# Shaping a minibinder against a Clostridium rubrerythrin domain

A phenylalanine near the end of the target's chain offers its aromatic ring to a binder, at a helical site that mixes hydrophobic and charged side chains. The target is a rubrerythrin diiron-binding domain-containing protein from Clostridium, and the design is an 82-residue minibinder. Every structure and outcome here is computed, and none comes from an experiment.

Target sequence: MGYTIIDVLDKLIKVKEIGHNMYAAIVAGEETNARIKTVAKVFAIEKNKHIMTYKSLRNQMITENFEEIDFDIYDKVSKLISRFNYAYPENIMDIKEFLRFSLKFEKENLALVINIQGLFVRTLKDIDSSAYNVLAEIIKEEEKHIRSIEIFVK

Starting binder: DKLLAKLLSMLLRQLSATIDMYSDDKVKDKLEDLRKAAEKAQKSFDYDDDDDDDDDDDDGGSAASKELDKLFDELNDLLDDL

A model of the two together, with the target as the first chain:
């Protein structure tokens, strides 16, 4: 029938799963430097926290009655996500090179999350300010994560 | 190794913030011990100014470098238990 904010939350979960799965694949790589694997493990845990936060919010909100989202907005979200395509380069052996790759990935992932949340966040704030605050906090945590990485890559 | 000590400290701070809400006390205690040890290692590298760099720091066989490797290994073991 129509699309609601619940469908947008499902898209946000998918976006975060891309990041988690990328770091998990790095951990599973046989030729990857042990220190890179340790860093990737820590980064994957943060992505999982955000995935679990989105899922918990979705479960809380599933009983609420939300207006349908304009199909043009939902279509735009789907197209943005389909263009987000990252593959980990197999030949990264240097920790600084890994951190530069991670920084680029994290910045692009956050830009996508901001765009998706920005399409409906004003409406959500009026309807469910607790959910709005949870979504805003995820963005703040990602910005802090990015700043921490930037210190190392100059 | 100054960079690796700073990286370890950053990882431990991020991990502490991330898992604080649902970890048991043993994990939190181990993480805090690691965090304190990483900060101590970081300070030993930060205070090595340059006025006399040629005596017994023969390039990385130091106790501080070995402690740093040990701390990374302990962090990795903790992560595998999560």
């Amino acid at each position: 029938m129509g699309y609601t904010i619940i469908d947008v939350l499902d898209k946000l979960i998918k976006v975060k799963e891309i990041g988690h799965n990328m770091y998990a694949a790095i951990v599973a790589g046989e030729e990857t430097n042990a220190r890179i694997k340790t860093v990737a493990k820590v980064f994957a845990i943060e992505k999982n926290k955000h995935i679990m936060t989105y899922k918990s919010l979705r479960n809380q909100m599933i009983t609420e009655n939300f207006e349908e989202i304009d199909f043009d907005i939902y279509d735009k979200v789907s197209k943005l996500i389909s263009r987000f395509n990252y593959a980990y380069p197999e030949n990264i052996m240097d920790i600084k090179e890994f951190l530069r790759f991670s920084l680029k990935f994290e910045k692009e992932n956050l830009a996508l999350v901001i765009n998706i949340q920005g399409l409906f966040v004003r409406t959500l704030k009026d309807i469910d300010s607790s959910a709005y605050n949870v979504l805003a906090e995820i963005i703040k945590e990602e910005e802090k994560h990015i700043r921490s990485i930037e210190i190392f890559v100059k | 190794d100054k960079l690796l000590a700073k990286l370890l400290s950053m990882l431990l701070r991020q991990l502490s913030a991330t898992i604080d809400m649902y970890s048991d006390d043993k994990v939190k205690d181990k993480l805090e011990d690691l965090r304190k040890a990483a900060e101590k290692a970081q300070k030993s590298f930060d205070y090595d100014d340059d006025d006399d760099d040629d005596d017994d720091d023969d390039d990385g066989g130091s106790a501080a470098s070995k402690e740093l490797d040990k701390l990374f290994d302990e962090l990795n073991d903790l992560l595998d238990d999560l």

At the start, the binder's helix 1 lies against that phenylalanine, F152, and reaches along target V39, V42 and I45. Its helix 3 meets target R35, T38 and K41. Each mutant is made from the running best, initially the starting binder, and compared with it. Mutations always refer to the binder.

## L11V

Q: What happens when L11V shortens a leucine in helix 1?

A: Predicted binding is about the same, so the running best stands. Valine touches target V39 and V42 as leucine does, and binder F72 adds contact with target T38. The smaller hydrophobic side chain seems sufficient here.

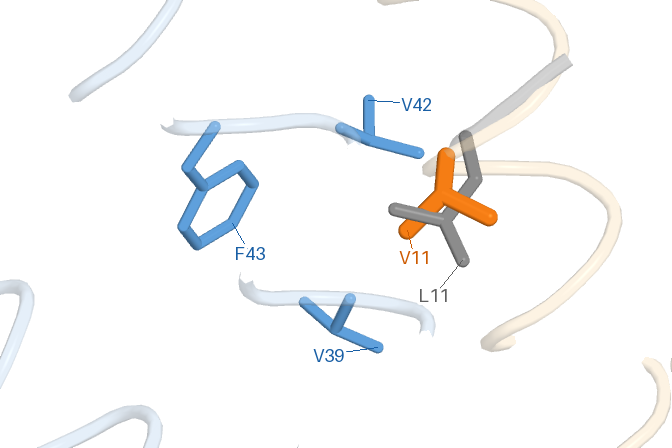
L11V beside target V39, V42 and F43, with the old side chain gray, the new one orange and target residues blue. Only one of the repeated predictions is pictured each time, with dashes for its possible hydrogen bonds; the text goes by what most predictions agree on, which may be fewer bonds.

## K6Q

Q: How does K6Q, which removes a positive charge from helix 1, fare?

A: The prediction hardly moves, and lysine stays. Both side chains rest against target F152, suggesting that this contact does not depend on the charge.

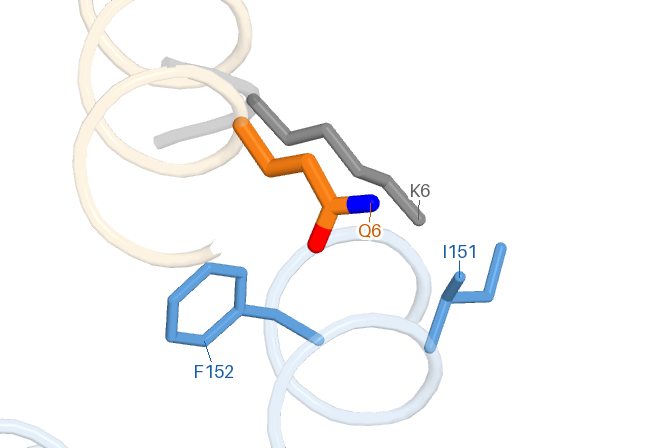
K6Q with target I151 and F152.

## L3M

Q: What does L3M do at the beginning of helix 1?

A: It is predicted to boost binding and becomes the running best. Leucine and methionine both contact target F152, so the partners alone do not explain the gain. The flexible, sulfur-containing chain may fit the ring more closely.

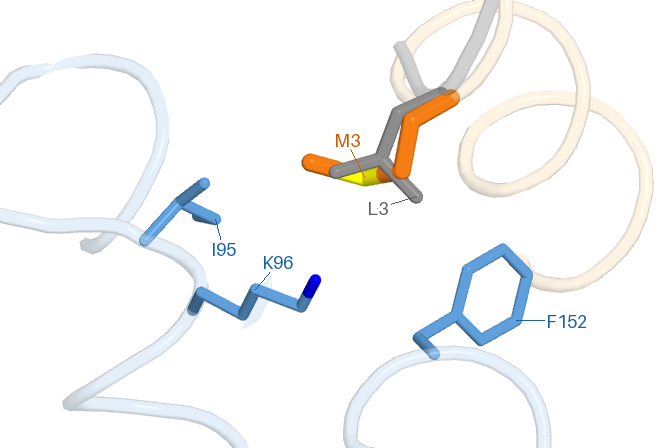
L3M with target I95, K96 and F152.

## L11F + D73Q + L79E

Q: What follows from L11F in helix 1 together with D73Q and L79E in helix 3?

A: The mutant is far less likely to bind, by the model, and is dropped. No reliable pose emerges. In the running best, L11 sits on target V39 and V42, D73 grazes target R35, and L79 lies against target K41 and V42. A bulky ring or a charge beside the valines could disrupt packing, but no single mutation can be blamed.

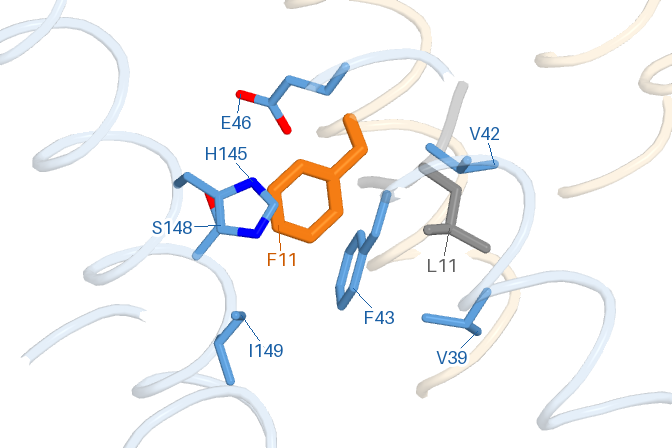
L11F with target V39, V42, F43 and I149 among the surrounding residues.

## F72Y

Q: What comes of adding a hydroxyl to a ring in helix 3 with F72Y?

A: Predicted binding is stronger, and Y72 joins M3 in the running best. Phenylalanine lies against target R35, while tyrosine keeps that contact and also reaches target T38. Its longer, polar-tipped side chain plausibly suits these polar neighbours, though no new hydrogen bond appears.

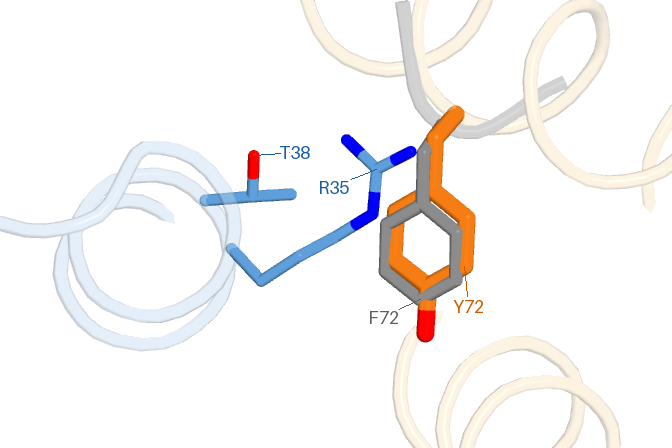
F72Y with target R35 and T38.

## T18S

Q: How does the design respond when T18S removes a methyl group from helix 1?

A: It comes out level in the prediction, and threonine is retained. Serine only brushes target I45, E46 and K49, against which threonine packs. Meanwhile, binder Q14 meets target V42 and the backbone of binder A17 hydrogen-bonds to target K49, perhaps making up the loss.

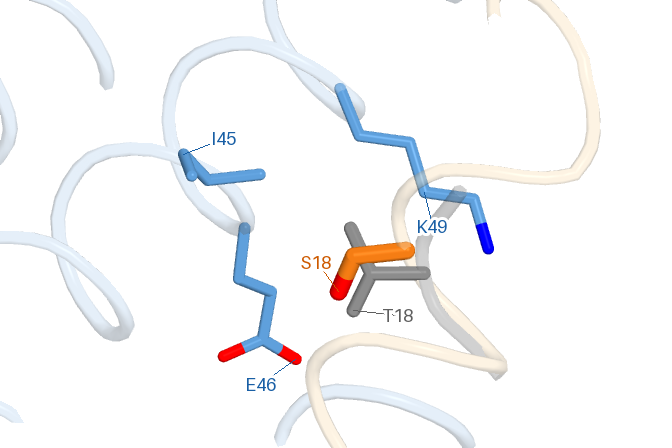
T18S with target I45, E46 and K49.

## L15F

Q: What is the effect of L15F, an aromatic substitution in helix 1?

A: The mutant is a poorer predicted binder and is set aside. The ring still touches target I45, as leucine does, but binder L7 loses target V39 and binder Y72 loses target T38. The extra bulk may nudge both helices out of their close fit.

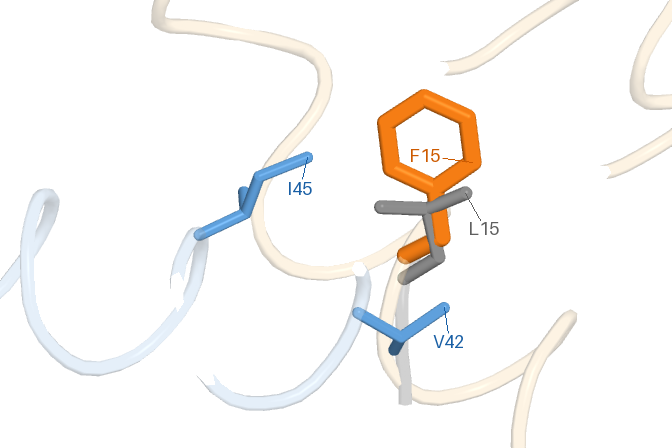
L15F with target V42 and I45.

## Q14Y + T18K + N76W

Q: How do Q14Y and T18K in helix 1 fare alongside N76W in helix 3?

A: They come out far behind in the prediction, and none is kept. The model cannot place this binder with confidence. The mutations replace Q14, which hydrogen-bonds to target E46 and H145, T18, which packs beside target K49, and N76, which hydrogen-bonds to target T38 and K41. Crowding, lost hydrogen bonds or repulsion between lysines could each contribute.

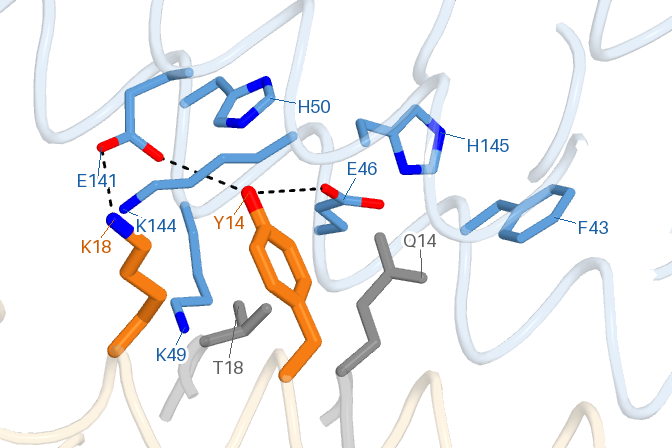
Q14Y and T18K with target residues including E46, K49 and H145.

## L7I + Y22L + N76D

Q: What results from L7I in helix 1, Y22L in the following loop and N76D in helix 3?

A: Predicted binding is essentially unchanged, as is the running best. I7 keeps target I95, L99 and F152 but loses V39, and L22 gives up tyrosine's contact with target K49. D76 keeps the hydrogen bond to target T38 and turns the one to K41 into a salt bridge. Binder L4 and Q14 also pick up target I95 and V42, respectively, so gains and losses may cancel.

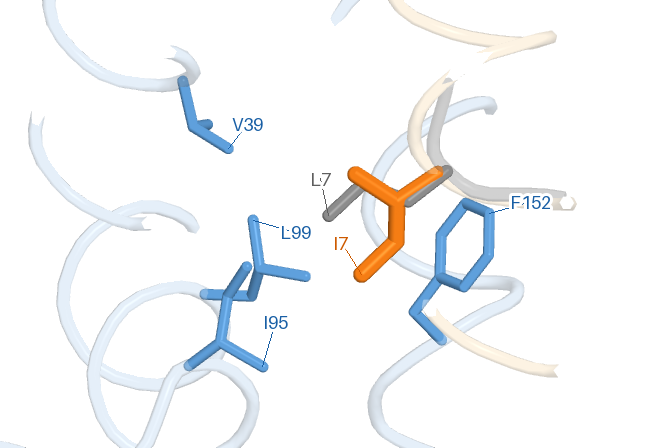
L7I with target V39, I95, L99 and F152.

## T18S + D69N + Y72F

Q: What happens when T18S is combined with D69N and Y72F in helix 3?

A: The model rates binding about the same, and the mutations are not adopted. S18 again loosens its packing while the A17 backbone bonds to target K49. N69 trades a salt bridge with target R35 for a hydrogen bond, F72 loses target T38, and binder L7 loses target V39. The contacts do not fully explain why these losses cost so little.

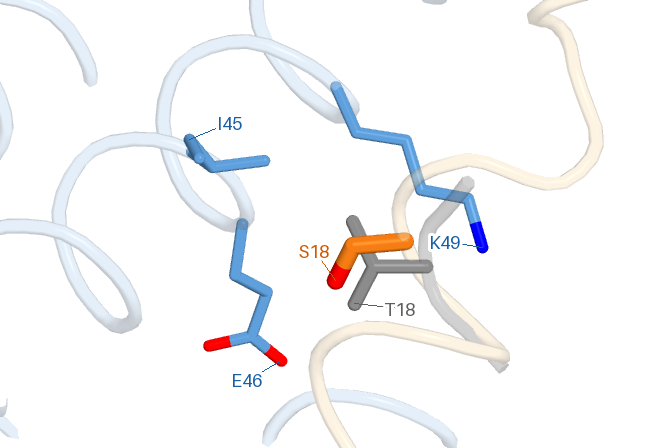
T18S with target I45, E46 and K49.

## L4M + Q14T + T18S

Q: What do L4M, Q14T and T18S do together along helix 1?

A: This mutant is more likely to bind, by the model, and all three mutations enter the running best. M4 packs against target R35, which leucine only skims. T14 gives up glutamine's hydrogen bonds to target E46 and H145 and instead rests on V42 and E46. S18 contacts target I45, and the A17 backbone bonds to target K49.

Shorter side chains may let the helix settle closer. T18S alone makes no clear difference, however, and neither of the other mutations is tested separately, so the credit belongs to the combination.

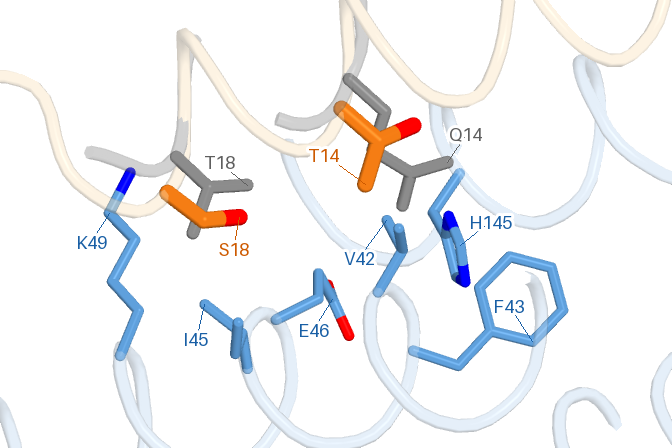
Q14T and T18S with target residues including V42, I45, E46, K49 and H145.

## Y72F

Q: What does Y72F do on its own in helix 3?

A: It is predicted to diminish binding, so tyrosine remains. The ring keeps target R35 but loses T38, mirroring the earlier F72Y result. This supports a role for the hydroxyl, whose loss may have been masked in T18S + D69N + Y72F.

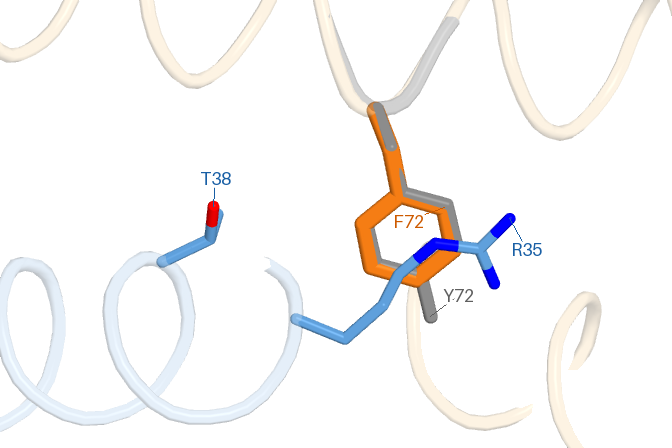
Y72F with target R35 and T38.

## S18W

Q: How does S18W, which puts tryptophan into helix 1, turn out?

A: Predicted binding is much weaker, and serine stays. Tryptophan reaches beyond target I45 to N48, K49 and M52, but the binder shifts. Binder D1, M3 and M4 find new partners, while L7 loses target I95 and L99, and L11 loses target V39. The large ring apparently wins local contacts at the expense of the hydrophobic centre.

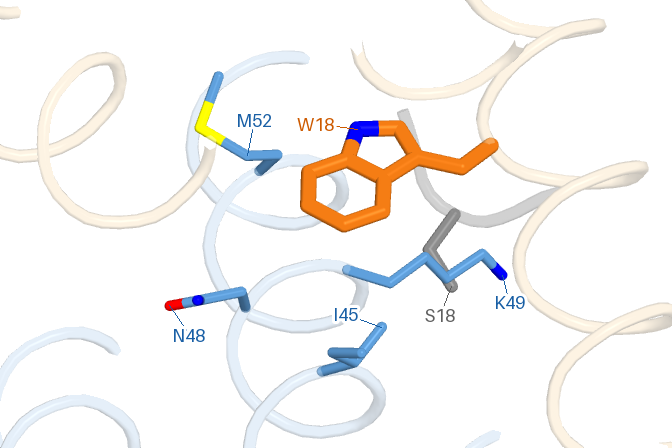
S18W with target I45, N48, K49 and M52, the old binder laid onto the new pose.

## L7I + Y22M + S23G

Q: What follows when L7I is paired with the loop mutations Y22M and S23G?

A: The prediction shows no real change, and the running best holds. I7 keeps target L99 and F152 but loses V39 and I95. M22 drops tyrosine's contact with target M52, and position 23 has no lasting partner either way. Isoleucine seems to preserve enough hydrophobic packing.

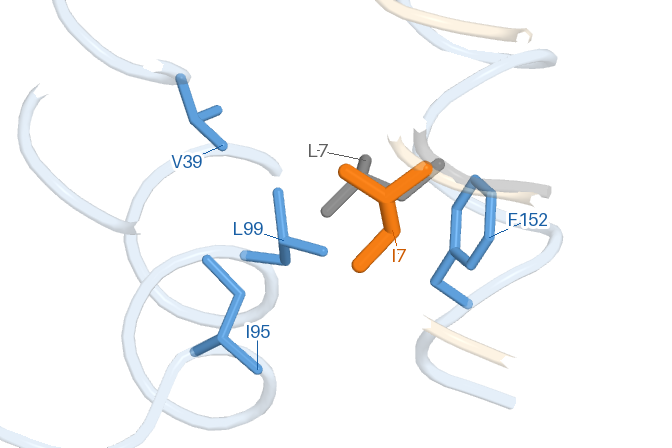
L7I with target V39, I95, L99 and F152.

## E39K

Q: What does reversing a charge in the binder's helix 2 with E39K do?

A: Predicted binding stays about level, and glutamate is kept. Neither side chain makes a stable contact with the target, which probably explains the indifference.

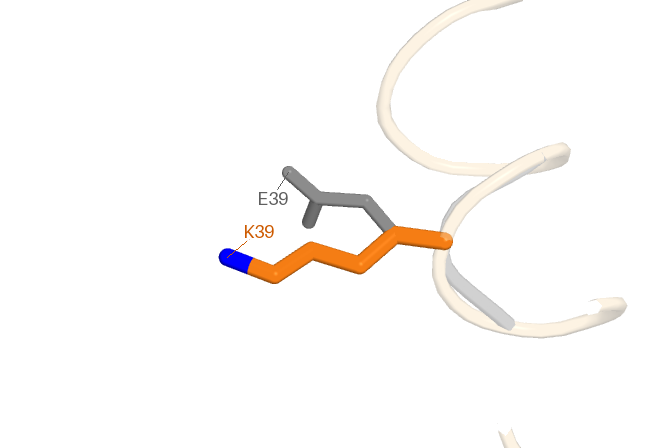
E39K, with no target residue near enough to draw.

## L7T

Q: What is the result of L7T in helix 1?

A: The mutant is a far poorer predicted binder and is discarded. Leucine nestles among target V39, I95, L99 and F152, whereas threonine only grazes V39, L99 and F152. Binder S18 also loses target I45, and new contacts from binder L15 and M21 do not compensate. Since isoleucine is tolerated in two combinations, threonine is probably too small and polar for this pocket.

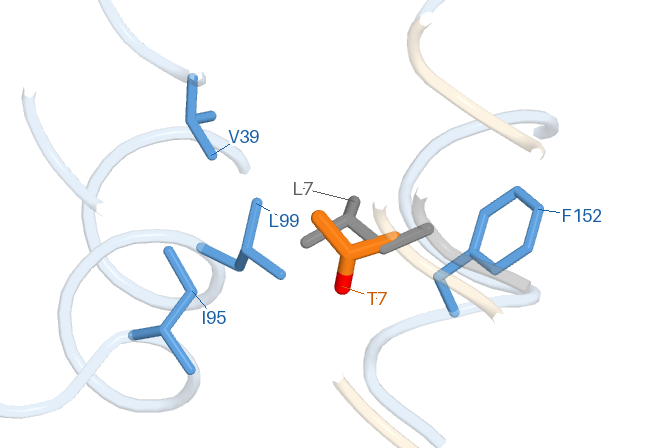
L7T with target V39, I95, L99 and F152.

## S16A

Q: How does S16A, which removes a hydroxyl from helix 1, affect the design?

A: It is neither ahead nor behind in the prediction, so serine remains. Alanine generally favors helices, but neither residue has a persistent target partner here.

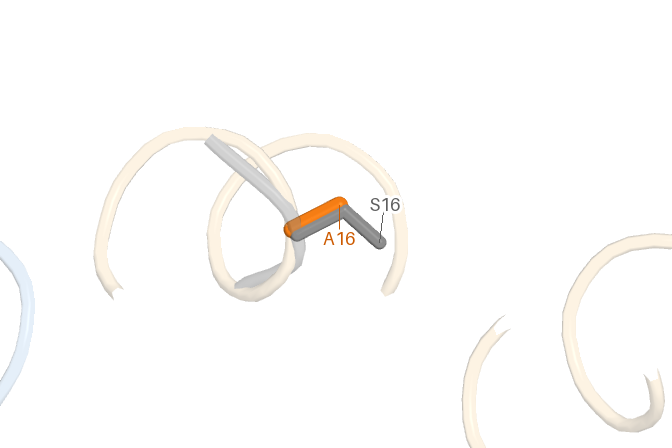
S16A, with no target residue close enough to show.

## D20E + Y22M + D58S

Q: What comes of the loop mutations D20E and Y22M together with D58S in helix 3?

A: The mutant is about as likely to bind, by the model, and the running best is unchanged. Positions 20 and 58 make no lasting target contact before or after. M22 again loses target M52, suggesting that this peripheral contact is dispensable.

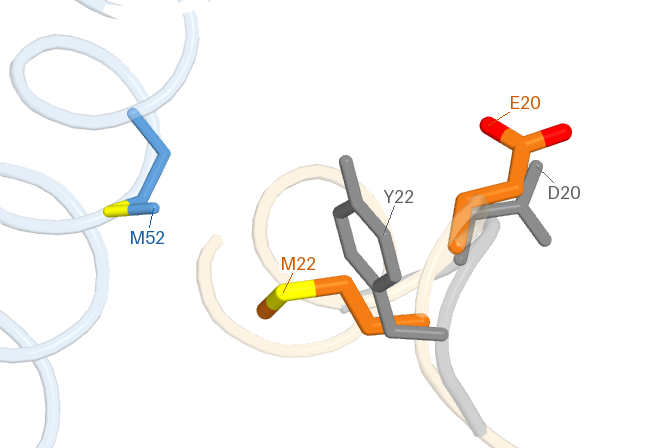
Y22M and D20E with target M52.

## The final design

The overall best carries L3M + L4M + Q14T + T18S + F72Y. Its predicted binding is far stronger than that of the starting binder, and its interface is modelled with confidence.

Final binder: DKMMAKLLSMLLRTLSASIDMYSDDKVKDKLEDLRKAAEKAQKSFDYDDDDDDDDDDDDGGSAASKELDKLYDELNDLLDDL

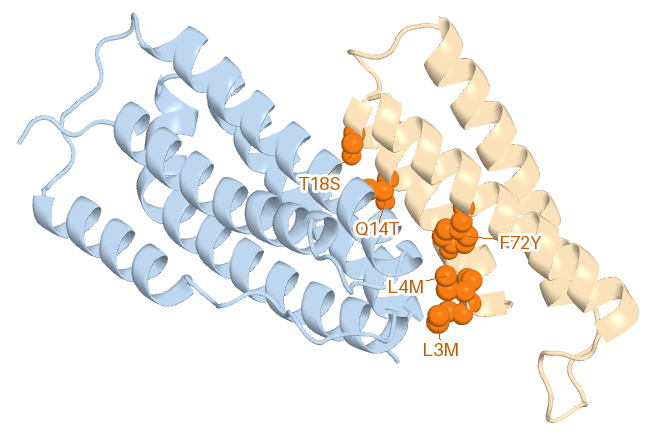
The whole final complex, with the target pale blue, the binder pale orange and side chains that differ from the start as orange spheres.

## What this target wants

The predictions favor a hydrophobic face on binder helix 1. Position 7 needs a substantial aliphatic side chain, such as leucine, for the pocket formed by target V39, I95, L99 and F152. Methionine is preferred to leucine at position 3, joining binder K6 and M10 around target F152. Leucine or valine at position 11 covers target V39 and V42, and leucine at 15 suits target I45. Small residues at 14 and 18 are favored in combination with methionine at 4.

On helix 3, the predictions favor tyrosine at 72 against target R35 and T38. The best design also keeps salt bridges from binder D69 to target R35 and from D80 to K41, hydrogen bonds from N76, and packing from L75 and L79, although none of these is tested alone.

The models argue against threonine at 7, phenylalanine at 15 and tryptophan at 18, and against the tested combinations that put large or charged side chains at several interface positions at once. Changes away from the interface make little predicted difference, and extra contacts appear to help only when the hydrophobic centre stays seated.